Binder mutations against a TfoX N-terminal domain-containing protein

The target is a TfoX N-terminal domain-containing protein from Microbacteriaceae.

Target sequence: MTDSPSVAFDLLTTQLLDDPDLDVSVTVTGLHVRGRLFAYLDDDALVVDLPRSRAADLVERGVAAPVVAGRAEPKGSWVSIADAEDWPELASEAHQFVGEPAVGMDS

Starting minibinder sequence: NPERRRRMRRIMTIILVFRVARYLRKEIRASGDREKATAAAKAVLEGLYAYLKAHAAPENAQEIKDLMIEFISLL

Folding the sequences together gives this model.
């Protein structure tokens, strides 16, 4: 059994839960900040909700793949990240993005 | 630091539950008899809850129970 992605996701989850100020919780659908899904593991890749321009840039650069339908309505766009070395940074970006109070702004 | 120890115990318990649930879903999907495999998986999760309840801090027991109920409902 070579569950490197599963172990990497569990480490990421542990790191996020270890800081109570981050308001992270976990359900069967994935990782939530203030009740909103921002990240989950699917088919050995991390799926994250990122600002649309950031998501498009990552896809253009080949770092991410687009996700047609995520497990919830995204705040920006869902993208799939296959390389676990990128997961801590991008999960942190998604956590910050999804966890920001809605100031209503961006269309 | 007793607070950090309690937090880490909670986190490790949650991670363990997710690993077991993920494994059981994989076994159900691979099974030729999904009803029998589902019943066995529910029994395993119920046994895991009983074990974790005996070894987790009392304040975590309800969270673990809710999580396992959620997983069982999705089997």
């Amino acid at each position: 059994m070579t569950d490197s992605p599963s172990v990497a996701f569990d480490l990421l989850t542990t790191q996020l839960l270890d800081d109570p100020d981050l308001d992270v919780s976990v359900t069967v659908t994935g990782l939530h900040v203030r009740g909103r899904l921002f990240a989950y593991l699917d088919d050995d890749a991390l799926v994250v909700d990122l600002p649309r321009s950031r998501a498009a840039d990552l896809v253009e650069r080949g770092v991410a793949a687009p996700v047609v339908a995520g497990r919830a309505e995204p705040k920006g766009s869902w993208v799939s990240i296959a390389d676990a070395e990128d997961w801590p940074e991008l999960a942190s970006e998604a956590h910050q993005f999804v966890g920001e109070p809605a100031v209503g702004m961006d269309s | 630091n007793p607070e950090r120890r309690r937090r880490m115990r909670r986190i490790m318990t949650i991670i363990l539950v997710f690993r077991v649930a993920r494994y059981l879903r994989k076994e159900i999907r691979a099974s030729g008899d999904r009803e029998k495999a589902t019943a066995a998986a529910k029994a395993v999760l119920e046994g895991l809850y009983a074990y974790l309840k005996a070894h987790a801090a009392p304040e975590n027991a309800q969270e673990i129970k809710d999580l396992m109920i959620e997983f069982i409902s999705l089997l």

All structures and binding outcomes here are computed, and only experiments could confirm them.

1. Binder F18, in helix 1, rests against target V26 and T27. Would F18L hurt the binder's grip? Result: No, predicted binding improves greatly. L18 touches target V26 and V28, while binder L67 gains contact with target T27 and binder E70 hydrogen-bonds to T27 and the V28 backbone. The smaller leucine may let helix 3 settle closer. This mutant becomes the current lead.

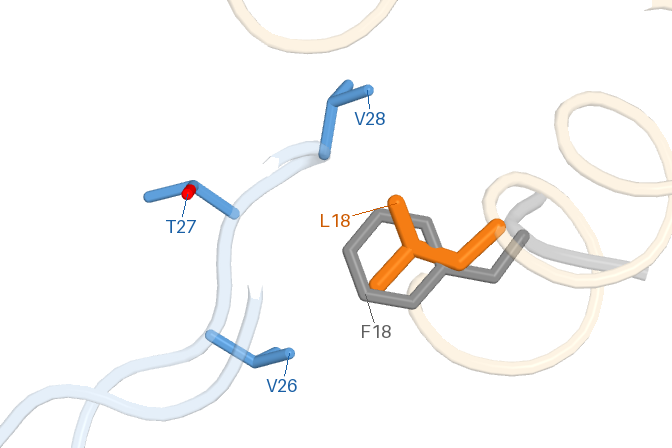
F18L beside target V26, T27 and V28, with the old side chain gray, the new one orange and target residues blue. Here and below, any dashes link polar atoms that lie close in one sampled model; the text counts only contacts that most of the models share.

2. Binder I15, in helix 1, lies against target D10 and T13. Does I15A improve binding? Result: No, predicted binding is far worse. A15 only grazes D10, suggesting that a methyl group cannot fill the space isoleucine occupies.

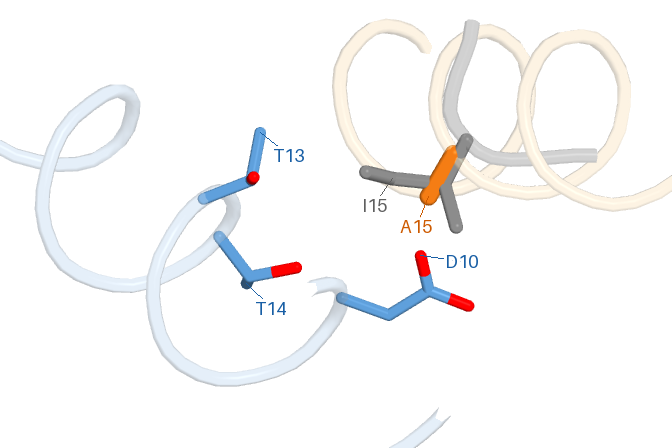
I15A with target D10, T13 and T14.

3. Binder R4, early in helix 1, forms a salt bridge with target D18. Does R4H favour or disfavour binding? Result: It is predicted to do neither, and R4 stays. H4 hardly reaches D18, so this bridge seems dispensable, perhaps because binder R7 also pairs with D18.

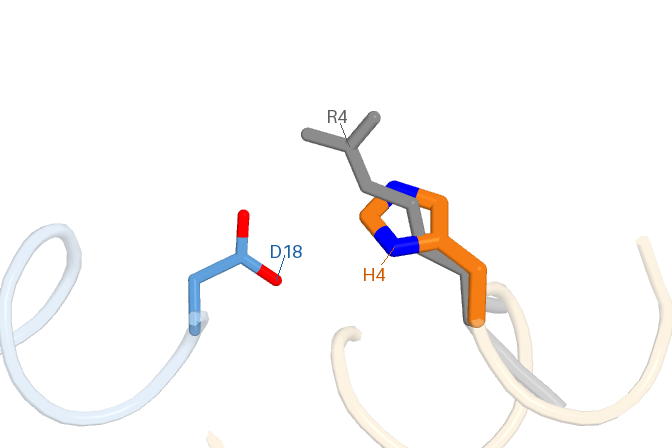
R4H with target D18.

4. Binder R22, in helix 1, hydrogen-bonds to target S6 and forms a salt bridge with target D10. Would R22N loosen the binder's hold? Result: Yes, modelled binding weakens. N22 makes no lasting contact, and binder I15 loses target T13. Binder R25 also parts from the like-charged target R71. Asparagine, short and neutral, probably cannot replace the bridge.

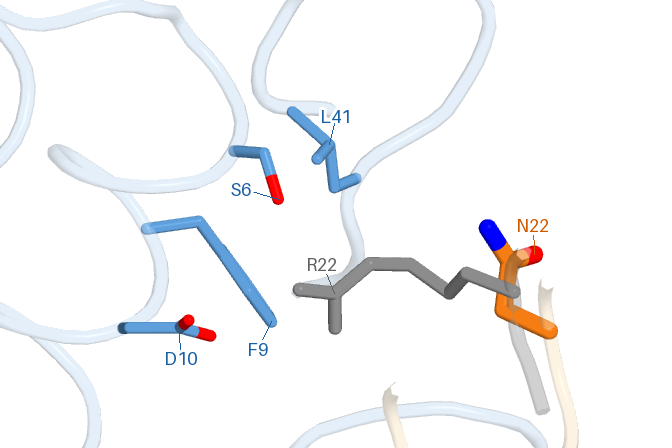
R22N with target S6, F9, D10 and L41.

5. Does R22P, replacing the same partner of target S6 and D10, make the binder bind better? Result: No, predicted binding is much worse. The mutant cannot be placed reliably on the target. Proline removes the charge and probably distorts helix 1 as well, since it lacks a backbone amide hydrogen.

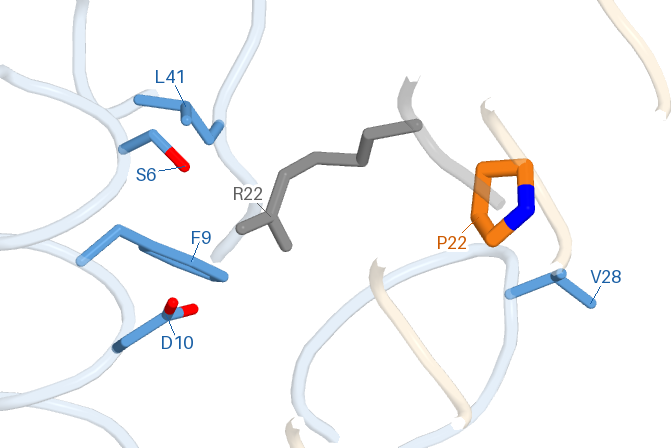
R22P with target S6, F9, D10, V28 and L41.

6. Binder I15 still touches target D10 and T13. Does I15K help or hinder binding? Result: It strongly hinders predicted binding. No dependable bound arrangement emerges. Although lysine might in principle pair with D10, this position seems to need isoleucine's nonpolar bulk.

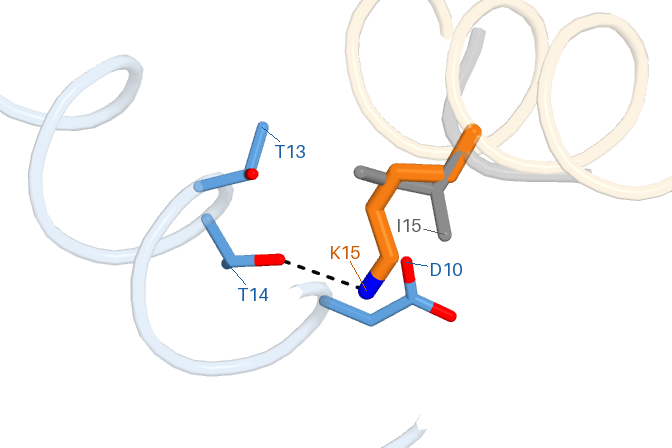
I15K with target D10, T13 and T14.

7. Binder T38, in helix 2, has no persistent target contact. Would T38I hurt the binder's grip? Result: No, computed binding improves. I38 also stays clear of the target, so contacts do not explain the gain. The mutation joins the current lead.

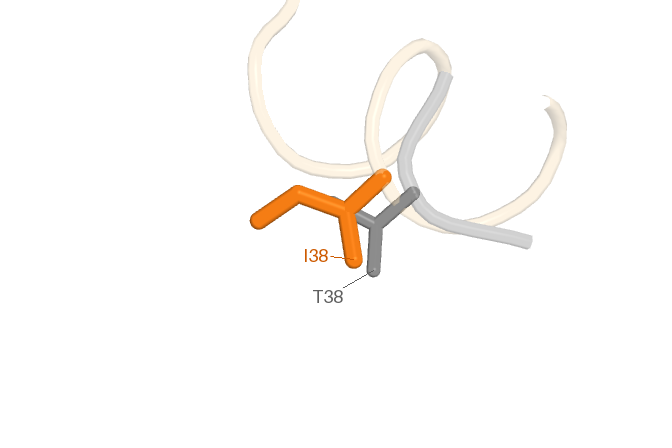
T38I, with no target residue near enough to draw.

8. Binder I15 touches target D10 and T13. In helix 3, binder E70 hydrogen-bonds to target T27 and V28, and binder F71 leans on V28. Do I15V, E70F and F71L together improve binding? Result: No, predicted binding falls sharply. V15 and L71 keep their partners, but F70 disengages, as do binder L67 and L74. Losing the hydrogen bonds may matter, though no mutation is isolated.

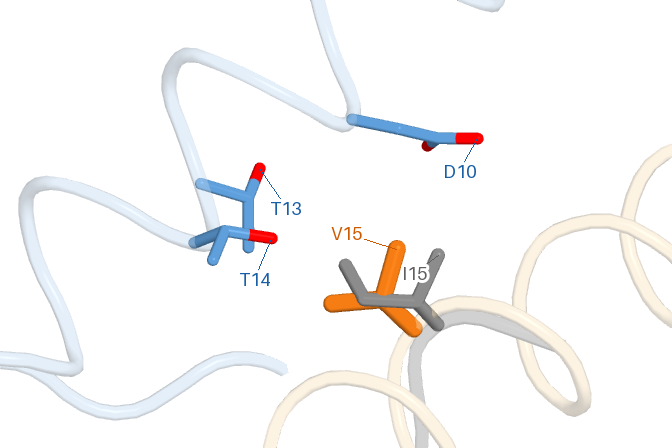
I15V with target D10, T13 and T14.

9. In helix 1, binder R19 forms a salt bridge with target D10 and binder R25 sits near target R71. Binder I64, in helix 3, has no regular target partner. Do R19M, R25K and I64G together favour or disfavour binding? Result: They favour predicted binding, and all three enter the current lead. M19 only brushes D10, K25 remains near R71, G64 stays out of contact, and binder R22 loses its hydrogen bond to target S6. These contacts do not explain the gain, and no single mutation can be credited.

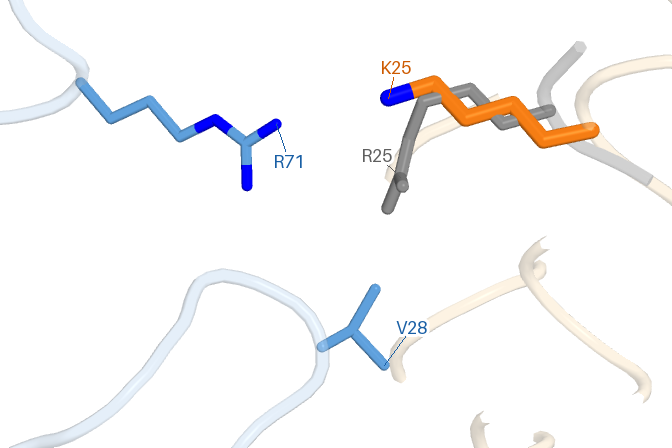
R25K with target V28 and R71.

10. Binder F71 presses against target V28. Would F71I weaken the binder's hold? Result: Yes, the predicted loss is large. I71 still touches V28, but binder L18 loses that contact and binder E70 loses its bond to the V28 backbone. The phenyl ring's shape may keep the surrounding patch seated.

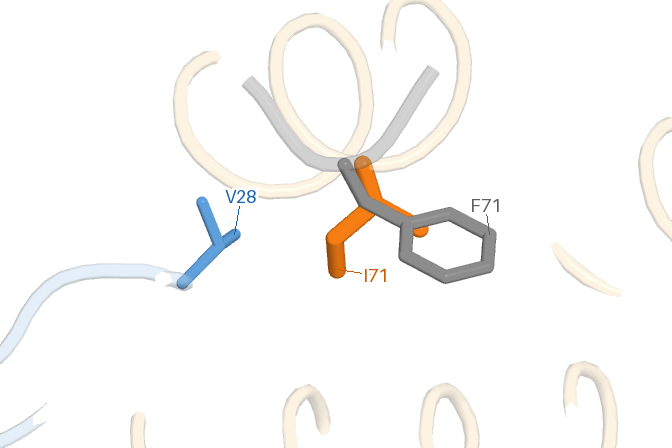
F71I with target V28.

11. Binder R22 now holds just its salt bridge with target D10. Does R22A strengthen binding? Result: No, computed binding drops. A22 has no stable contact, consistent with the loss of a useful charge pair.

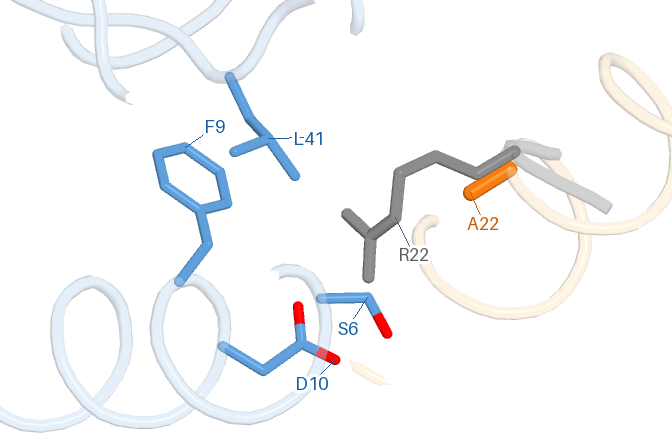
R22A with target S6, F9, D10 and L41.

12. With M19 in the current lead, does R22N, replacing the arginine paired with target D10, favour or disfavour binding? Result: It disfavours predicted binding, as in mutant 4. N22 merely skims target S6, again suggesting that a neutral polar group cannot stand in for the bridge.

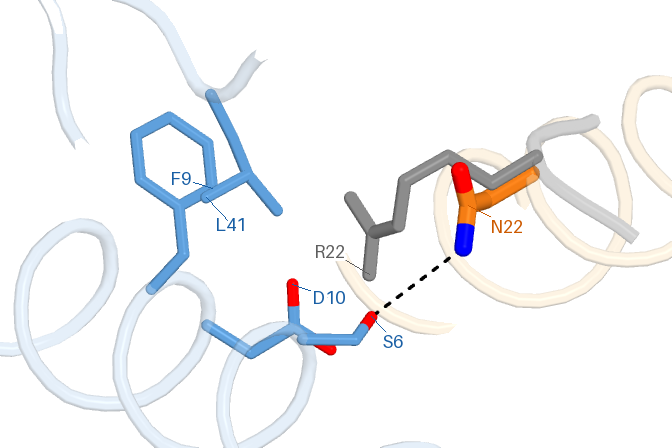
R22N with target S6, F9, D10 and L41.

13. Binder E70 lies against target T27 and V28 and hydrogen-bonds to the V28 backbone. Would E70R hurt the binder's grip? Result: Yes, binding is expected to weaken. R70 makes only glancing contact with target T27, V28 and T29, and binder L74 loses V28. A likely reason is that arginine's side chain cannot accept a hydrogen bond as glutamate's does.

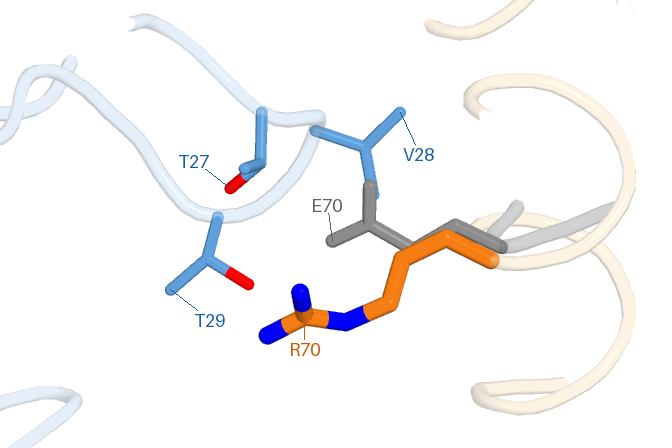
E70R with target T27, V28 and T29.

14. Binder I15 touches target D10 and T13, while binder L67 and F71, in helix 3, touch target T27 and V28 respectively. Do I15V, L67F and F71Y together improve binding? Result: No, modelled binding is far weaker. F67 spans target V26, T27 and V28, and Y71 keeps V28, but V15 loses T13 and binder E70 loses its backbone bond. Bulkier residues may displace helix 3, though the three effects cannot be separated.

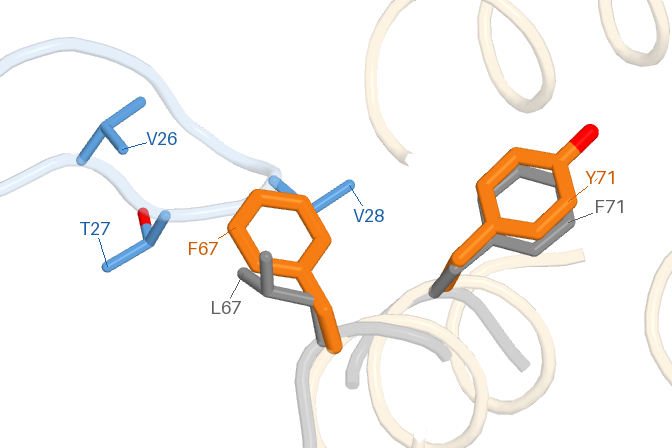
L67F and F71Y with target V26, T27 and V28.

15. Binder A61, in helix 3, makes no sustained target contact. Does A61V help or hinder binding? Result: Neither, as predicted binding holds about steady. V61 is likewise out of contact, which probably explains why. The current lead keeps A61.

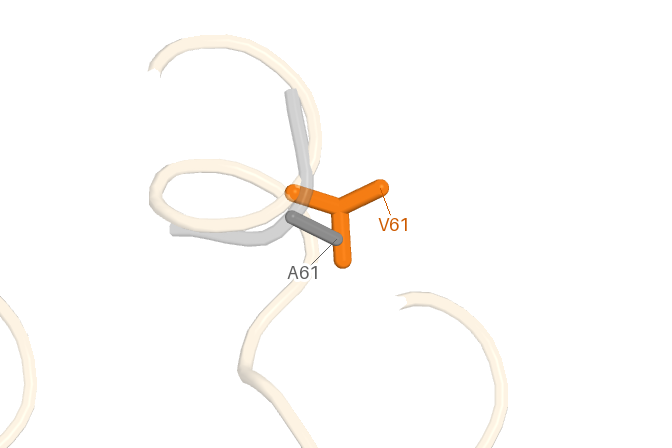
A61V, with no target residue near enough to draw.

16. Binder M19 grazes target D10, binder R22 pairs with D10, and binder F71 meets target V28. Would M19R, R22H and F71S together loosen the binder's hold? Result: Yes, predicted binding weakens greatly. R19 regains its salt bridge with D10, but H22 disengages and S71 scarcely reaches V28. The restored bridge apparently cannot offset the other changes, whose separate costs are unknown.

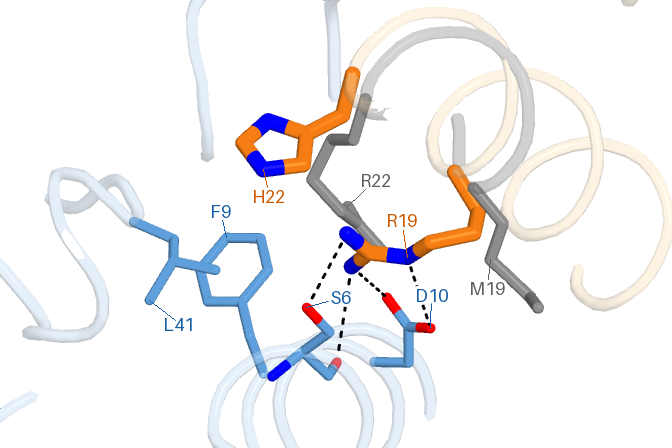
M19R and R22H with target S6, F9, D10 and L41.

17. Binder E27, in helix 1, has no consistent target partner. Does E27Y make the binder bind better? Result: No, computed binding stays about the same. Y27 finds no partner either, suggesting that the position lies outside the interface, and the mutation is not kept.

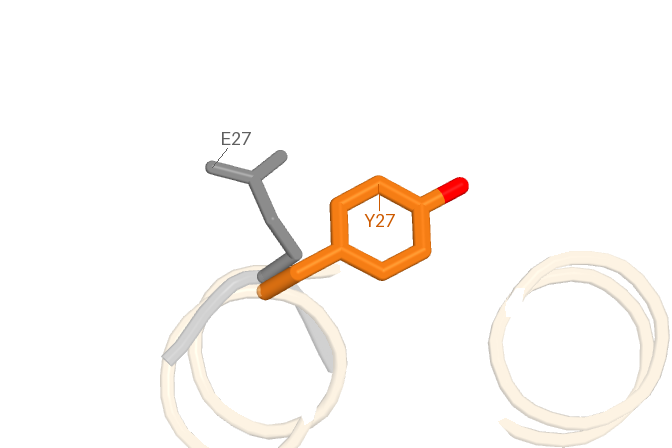
E27Y, with no target residue near enough to draw.

The best design overall is mutant 9, which carries F18L, R19M, R25K, T38I and I64G. It has a confidently modelled interface and is predicted to bind far better than the start.

Final sequence: NPERRRRMRRIMTIILVLMVARYLKKEIRASGDREKAIAAAKAVLEGLYAYLKAHAAPENAQEGKDLMIEFISLL

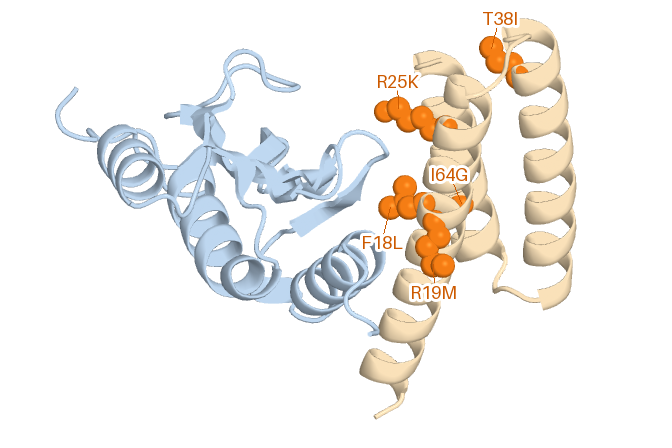
The final complex, with the target pale blue, the binder pale orange and side chains that differ from the start as orange spheres.

The predictions favour a binder that fits nonpolar side chains closely around target V26, T27 and V28. Leucine suits binder position 18 better than phenylalanine, whereas position 71 prefers phenylalanine to isoleucine. Binder I14, L67 and L74 complete this patch, and glutamate at 70 supplies a hydrogen bond to the target backbone.

Along the target's helix, the predictions favour isoleucine at binder position 15, against D10 and T13, and arginine at 22 to pair with D10. Binder R7 and I11 contact the region around target D18, though neither is varied. The salt bridges from binder positions 4 and 19 appear dispensable.

The binder substitutions predicted to be costly, and so best avoided, are alanine or lysine at 15, alanine, asparagine and especially proline at 22, arginine at 70, and isoleucine at 71.